Substitutions in a nanobody designed against a Chloroflexota aldolase

The target was a putative 4-hydroxy-4-methyl-2-oxoglutarate aldolase from Chloroflexota: MISVYPSPDILSKELIDSYRPLAPATLGHILETSMDSGIKAVYKPIKLLGPALTVQTYPQTMNAVAEALKIARPGDVLVIARGSENRHATTGEIGCLGYIERGIAGMITDGPVTDTVAIERMLFPVFSRGTVAMTSKTGGWGIEWGAVNVPVNVGSVVVNPGDMVFADEDGVLIASPQMAAEHLSFVEEKENWEAWVRQEIAKGRTISQCRSERPDPMTKVTVSTINQ

The starting nanobody, numbered sequentially along its chain, was: DVQLVESGGGLVQPGGSLRLSCAASGFDFDWYLMGWFRQAPGKEREFIGAIRAFGENTYYEVSEKGRFTISRDNSKNTLYLQMNSLRPEDTAVYYCAAQRAGYFSKYYDYWGQGTLVTVSS

Co-folded model of the target and the binder:
């Protein structure tokens, strides 16, 4: 039985576009929702930004992903929970061509993938836990199980349907639409400050001189705003 | 009808900069990988670089890395090529191209007519 729930329309295009020029690590100054270091970009450089289309699937079959693709919206990010399964590739070359055809912006999984050279040559963003040469098998076990658009745990982070996935070569950060909206102005201010500091250092000023003129925006952040 | 229309070409001095635009219509621009190519007189068409749908992932030929920047604005259905530190060897007709699914260096579905860039002292 595969349960399919509708995708929430809670992450606006305007908010996505506001984050597009920004770095995940800058938001990572104030959020604790980075996936663990075992979730890695398949190639570099890489960027991925969009609303989570979450999939919980049984380790040896990918039928829940097929159901997710039927309801996918352009720009959706597949977030595929494989549980502890680490021997069967979650996707490869042909799978990624299918994702591109459906308008998927990229994918994140806690399972391995294959065909990484082909994936890079497509410029399709993929984050995975390693690589393997063995693909998922169809049939033979008699049990089909999964869900689409339910909360999933990937990389030690709970990802809810419609959460903002914000990722680059350093890792994957997850933010609820509310938290993304709430912290946007801080992220913009922090990056503006950092750009200014880089220019002043190039002119021969020290970091201490820069901080005396314009305090680091982090000095205004309270700890209580970080994890919600 | 699908159209890709390049603009912004012209005459520029060595060391100068130029920004090319490619206006797209007749397809869902956001879904396409976009590429830039060029063809110098008497030479084969040469791949410059590509950018994945939604504007995040790019590839450049090694010889062009650091001088050229590819970007896109999906709200305007427009692809850009920023060219800096131009050299006489960059003189060519520049083409944009689009593909729905495939590899960044080949199998493009749609092509523009080209815009001429001349770099001379």
């Amino acid at each position: 039985m595969i349960s399919v729930y509708p995708s929430p329309d809670i992450l606006s295009k305007e908010l996505i576009d506001s984050y597009r020029p920004l770095a995940p690590a800058t938001l990572g100054h104030i959020l604790e929702t980075s996936m663990d270091s075992g979730i890695k970009a398949v190639y570099k450089p890489i960027k991925l930004l969009g609303p989570a289309l979450t999939v919980q699937t049984y380790p040896q079959t990918m039928n829940a992903v097929a159901e997710a693709l039927k309801i996918a919206r352009p720009g959706d990010v597949l977030v595929i929970a494989r549980g502890s399964e680490n021997r069967h590739a979650t996707t490869g070359e042909i799978g990624c061509l299918g994702y591109i055809e459906r308008g998927i912006a990229g994918m994140i999984t806690d399972g391995p993938v294959t065909d990484t050279v082909a994936i890079e040559r497509m410029l399709f963003p993929v984050f995975s836990r390693g690589t393997v040469a063995m693909t998922s098998k169809t049939g033979g076990w008699g049990i089909e199980w999964g869900a689409v658009n339910v909360p999933v745990n990937v990389g030690s982070v709970v990802v809810n349907p419609g959460d903002m996935v914000f990722a680059d070569e350093d890792g994957v950060l997850i933010a609820s639409p509310q938290m993304a909206a709430e912290h946007l102005s801080f992220v913009e201010e922090k990056e503006n400050w950092e750009a200014w500091v880089r220019q002043e250092i190039a002119k021969g000023r020290t970091i201490s001189q820069c901080r005396s003129e314009r305090p680091d925006p982090m000095t205004k952040v309270t700890v209580s705003t970080i994890n919600q | 009808d699908v159209q890709l229309v390049e603009s912004g070409g012209g005459l520029v001095q060595p060391g100068g900069s130029l920004r090319l635009s490619c206006a797209a219509s007749g397809f869902d621009f956001d879904w396409y990988l976009m590429g830039w190519f060029r063809q110098a007189p008497g030479k084969e068409r040469e791949f410059i670089g590509a950018i994945r749908a939604f504007g995040e992932n790019t590839y450049y030929e090694v010889s062009e890395k650091g001088r050229f920047t590819i970007s896109r604005d999906n709200s305007k259905n427009t692809l850009y090529l920023q060219m800096n530190s131009l050299r006489p060897e960059d003189t060519a007709v520049y083409y944009c191209a689009a593909q729905r699914a495939g590899y960044f260096s080949k199998y493009y579905d749609y092509w523009g007519q080209g815009t001429l860039v001349t770099v001379s002292s």

All structures and outcomes here were computed from predicted models of the interface, not measured.

The first trial, R52K in CDR2, reduced predicted binding. The arginine had rested against target L123, whereas the lysine variant could not be placed reliably on the target. Keeping the positive charge was evidently not enough to preserve the fit.

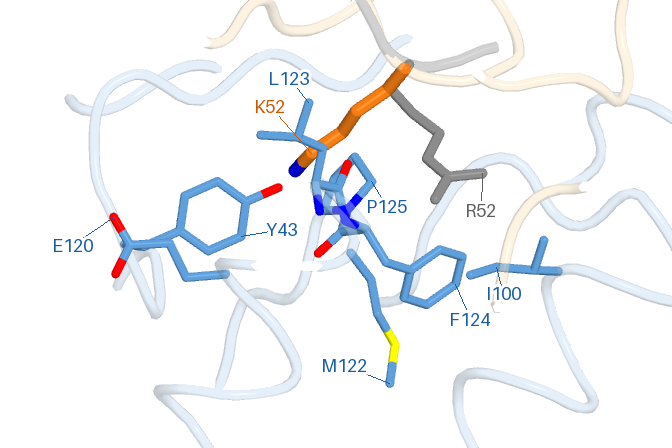
R52K superposed on the baseline near target L123, with the old side chain gray, the new one orange and target residues blue. These views use one predicted model apiece and draw its polar contacts as dashes; some don't hold up in repeat predictions, and the text doesn't count them.

With W31Y in CDR1, computed binding went up. Tryptophan had touched target P74, R102 and G103, while tyrosine kept only P74. A smaller aromatic ring may sit more comfortably against that proline, although the contacts alone did not explain the gain. This variant became the baseline.

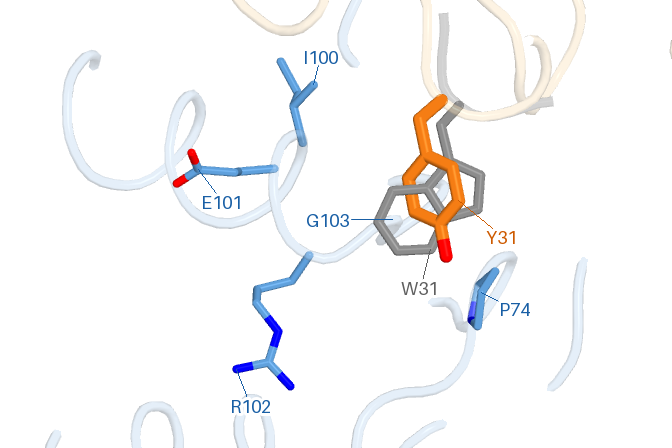
W31Y beside target P74, R102 and G103.

F104Y in CDR3 was expected to reduce affinity sharply. Phenylalanine had packed against target R121 and L123, with a main-chain hydrogen bond to the R121 backbone. Tyrosine left no dependable model of the complex, suggesting that its added hydroxyl lacked either room or a polar partner.

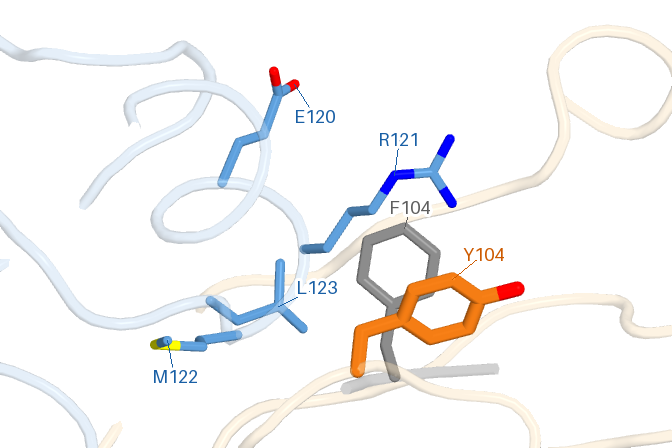
F104Y beside target R121 and L123.

R52S improved predicted binding and was carried forward. In the current baseline, arginine lay against target I100 and L123 and hydrogen-bonded to the backbone of target M122 and L123. Serine retained only the packing on L123. Perhaps those bonds had not repaid the cost of confining a long, charged side chain beside hydrophobic residues.

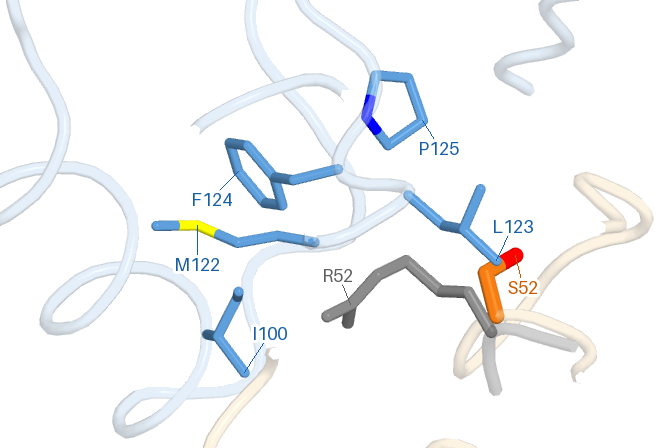
R52S beside target I100, M122 and L123.

Computed binding fell steeply with N57D in CDR2. Asparagine had leaned on target I46 and hydrogen-bonded to the backbone of target K47, but the variant had no well-defined binding position. Aspartate has nearly the same shape, so the likely problem was its charge or the loss of the amide's hydrogen-bond donor.

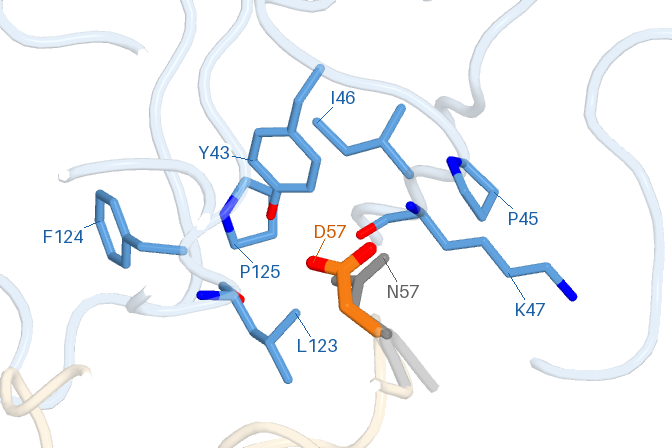
N57D superposed on the baseline near target I46 and K47.

The next trial combined S52L and R100L, and predicted binding was greatly reduced. Binder S52 had touched target L123, while binder R100 in CDR3 had packed against target E101 and hydrogen-bonded to its backbone. Leucine's side chain cannot make that bond and might also crowd position 52. With no reliable complex, the two effects could not be separated.

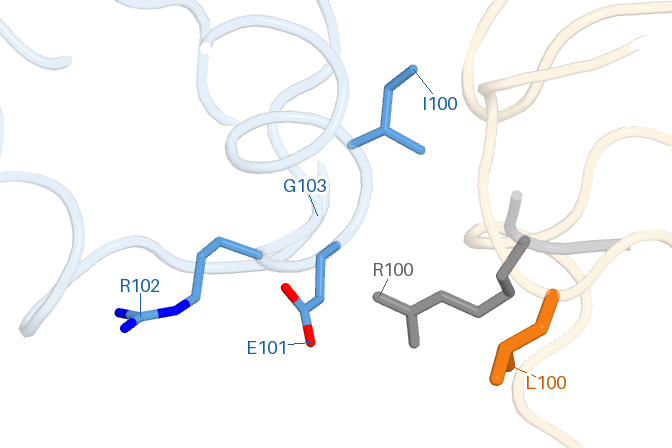
R100L superposed on the baseline near target I100 and E101.

F54E in CDR2 sent computed binding far down. The ring had covered target P74, G75, G103 and A105, and its backbone had hydrogen-bonded to target R20. The glutamate variant found no convincing placement. These small loop residues offer a surface that probably suits a flat, nonpolar ring much better than a carboxylate.

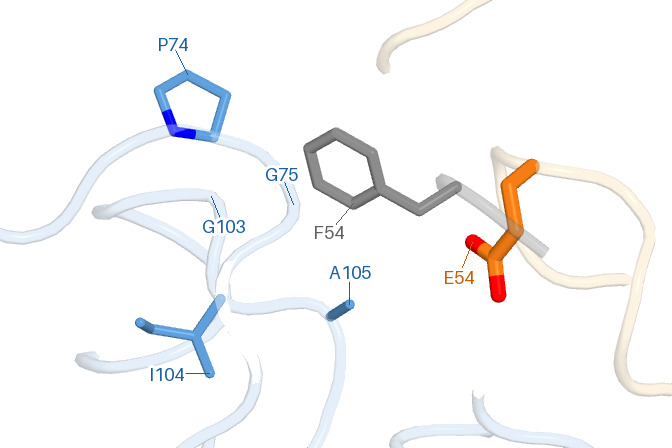
F54E beside target P74, G75, G103 and A105.

G102S in CDR3 was expected to reduce affinity substantially. Glycine had only grazed target I100, R121 and M122, yet with serine the nanobody's position became uncertain. Such light contacts did not explain the loss, though the loop may need a backbone conformation or close approach that glycine allows.

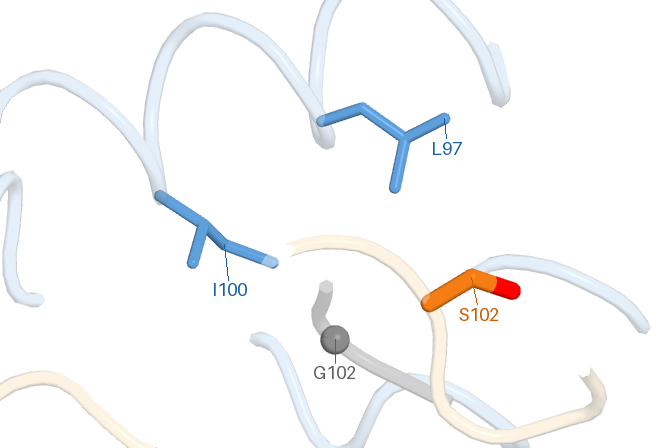
G102S beside target L97 and I100.

Predicted binding was also much reduced by N57V. In place of asparagine's contact with target I46 and bond to the target K47 backbone, there was no trustworthy arrangement to inspect. Neither valine nor aspartate offers a side-chain donor, which pointed to the amide as the useful feature.

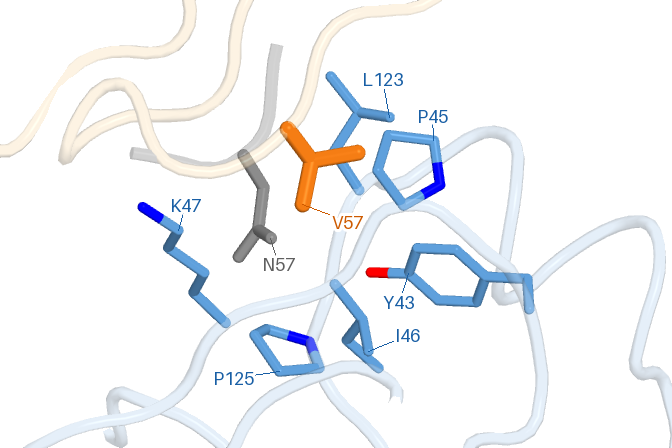
N57V beside target I46 and K47.

Together, Y103R and F104E in CDR3 lowered computed binding sharply. Binder Y103 had hydrogen-bonded to target E93 and packed against target L97 and M122, while binder F104 lay on target R121 and L123. The new charges might have seemed complementary to target E93 and R121, but no settled complex emerged. Losing either ring could have been responsible.

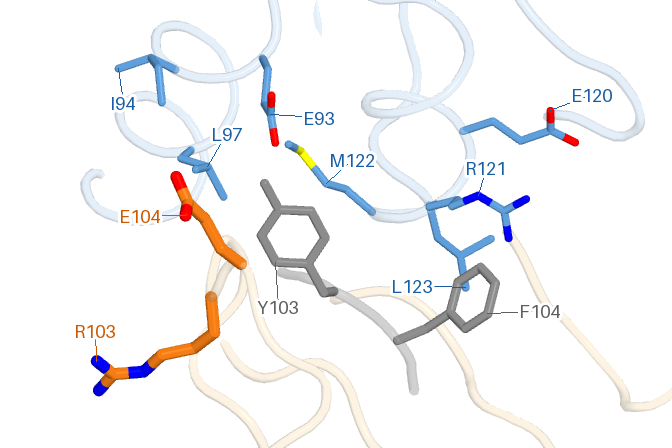
Y103R and F104E superposed on the baseline near target E93, L97, R121, M122 and L123.

Y59H in CDR2 was expected to enhance affinity, and it joined the baseline. Tyrosine and histidine both packed against target L123. The smaller ring was enough to maintain that contact, but the contacts gave no clear reason for preferring it.

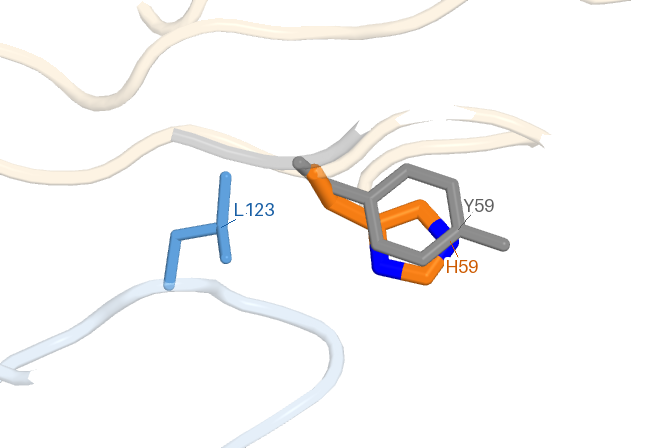
Y59H beside target L123.

With S52M, computed binding went down. Methionine reached beyond serine's partner, target L123, to target F124 and P125, and binder N57 gained hydrogen bonds to target Y43 and the L123 backbone. These extra contacts did not account for the decline. As with arginine and lysine, a long, flexible side chain may have been costly to accommodate here.

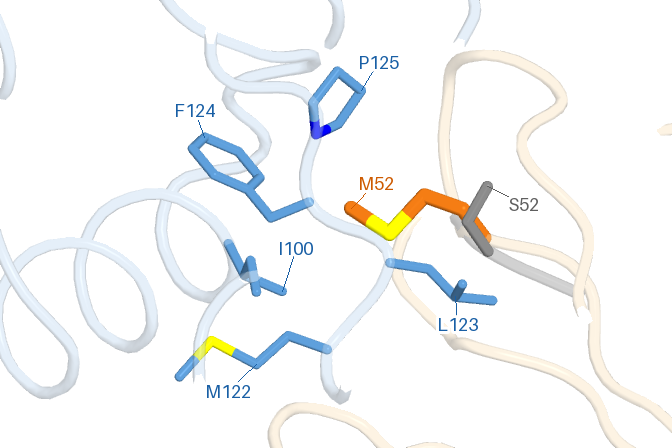
S52M beside target L123, F124 and P125.

Pairing A50V in CDR2 with Y103R greatly reduced predicted binding. Binder A50 had just brushed target L123, while Y103 had hydrogen-bonded to target E93 and lain against target E93, R121 and M122. The variant could not be positioned with confidence. Y103R had now appeared in two unfavorable pairs, although neither isolated its effect.

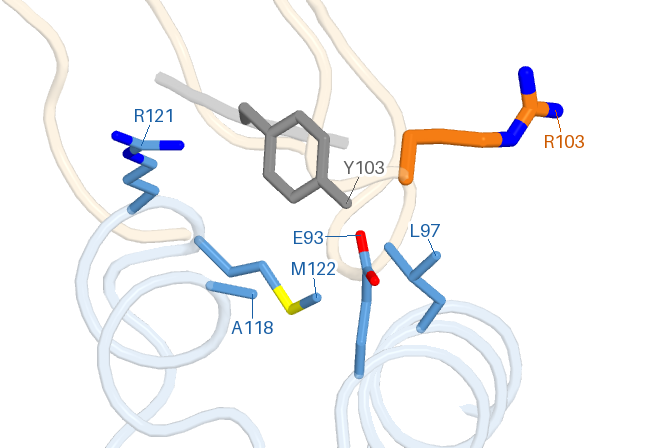
Y103R superposed on the baseline near target E93, R121 and M122.

Q99R in CDR3 brought a large drop in computed binding. Neither glutamine nor arginine made a persistent contact with the target, but binder L33 lost its packing against target L123, and binder E56 lost its contact with target R20. The effect was probably indirect, with the larger, charged side chain disturbing how the loops were presented.

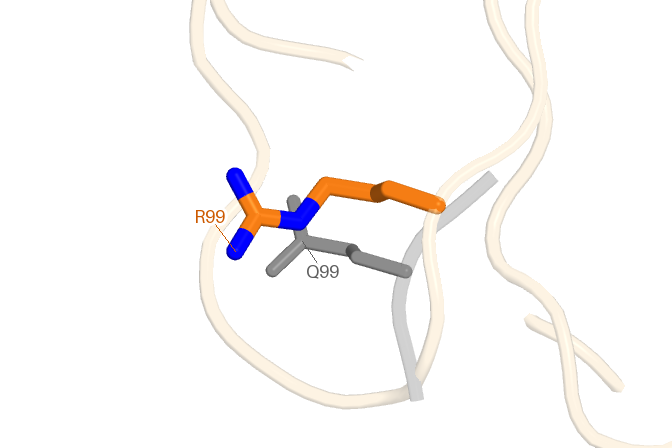
Q99R, with no target residue close enough to be drawn.

Y103Q was expected to reduce affinity considerably. Tyrosine's hydrogen bond to target E93 and its packing on target E93, R121 and M122 gave way to a glancing contact with target L97. Glutamine can form hydrogen bonds, but it apparently lacked the reach and broad face needed against these helical residues.

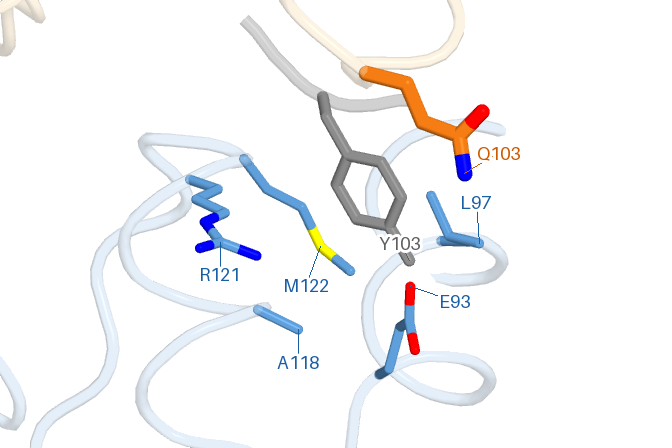
Y103Q beside target E93, L97, R121 and M122.

With S52N and S105N together, predicted binding improved, and both substitutions entered the baseline. Binder N52 kept the packing on target L123 and added a hydrogen bond to its backbone, while binder A101 gained contact with target I100. Position 105 in CDR3 had no lasting target contact before or after. A backbone bond from a compact side chain was a plausible source of the gain, but an indirect contribution from S105N could not be excluded.

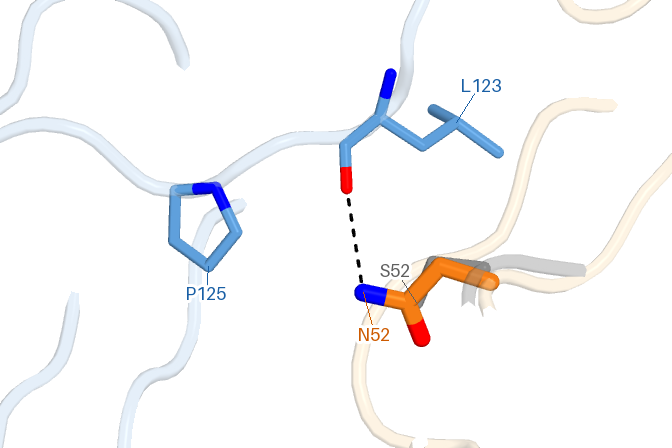
S52N beside target L123 and P125.

Computed binding dropped heavily with Y103L. Leucine still packed against target R121 and M122, but lost tyrosine's contact with target A118 and its hydrogen bond to target E93. Taken with the glutamine result, this suggested that the site favored a ring and a hydroxyl together over polarity or hydrophobicity alone.

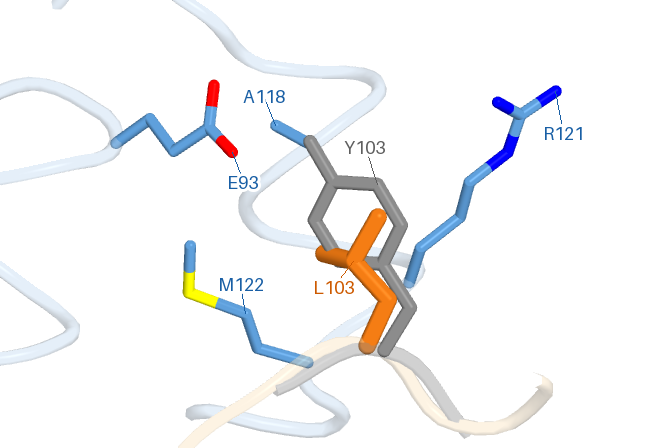
Y103L beside target E93, A118, R121 and M122.

The best design of the series carried W31Y, R52N, Y59H and S105N relative to the start. Its predicted binding was greatly improved, and its interface was modelled with confidence. Its sequence was: DVQLVESGGGLVQPGGSLRLSCAASGFDFDYYLMGWFRQAPGKEREFIGAINAFGENTHYEVSEKGRFTISRDNSKNTLYLQMNSLRPEDTAVYYCAAQRAGYFNKYYDYWGQGTLVTVSS

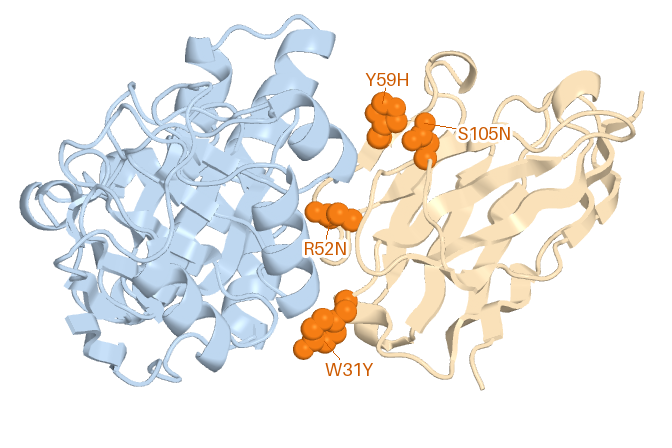
The whole final complex, with the target pale blue, the binder pale orange and side chains that differ from the start as orange spheres.

Against this target, the predictions favored a binder that surrounded target L123 and hydrogen-bonded to exposed backbone nearby. Binder L33, N52, H59 and F104 all converged on that leucine. Binder N52, N57, R100 and F104 bonded to the backbone of target L123, K47, E101 and R121, respectively, and binder E56 formed a salt bridge with target R20.

Aromatic side chains on the binder supplied much of the packing. The models preferred phenylalanine at 54 over target G75 and A105, tyrosine at 103 reaching target E93, and phenylalanine without an added hydroxyl at 104. Smaller rings were favored at 31 and 59, where tyrosine and histidine did best. Position 52 suited a compact polar residue, either serine or, alongside N105, asparagine, and position 57 suited the asparagine amide.

The predictions argued against long side chains at binder position 52, charges in place of the interface rings, and disturbing binder Q99 or G102, which mattered despite making little direct contact. They did not consistently reward extra contact, and favored side chains whose size and hydrogen bonding appeared to match the local surface.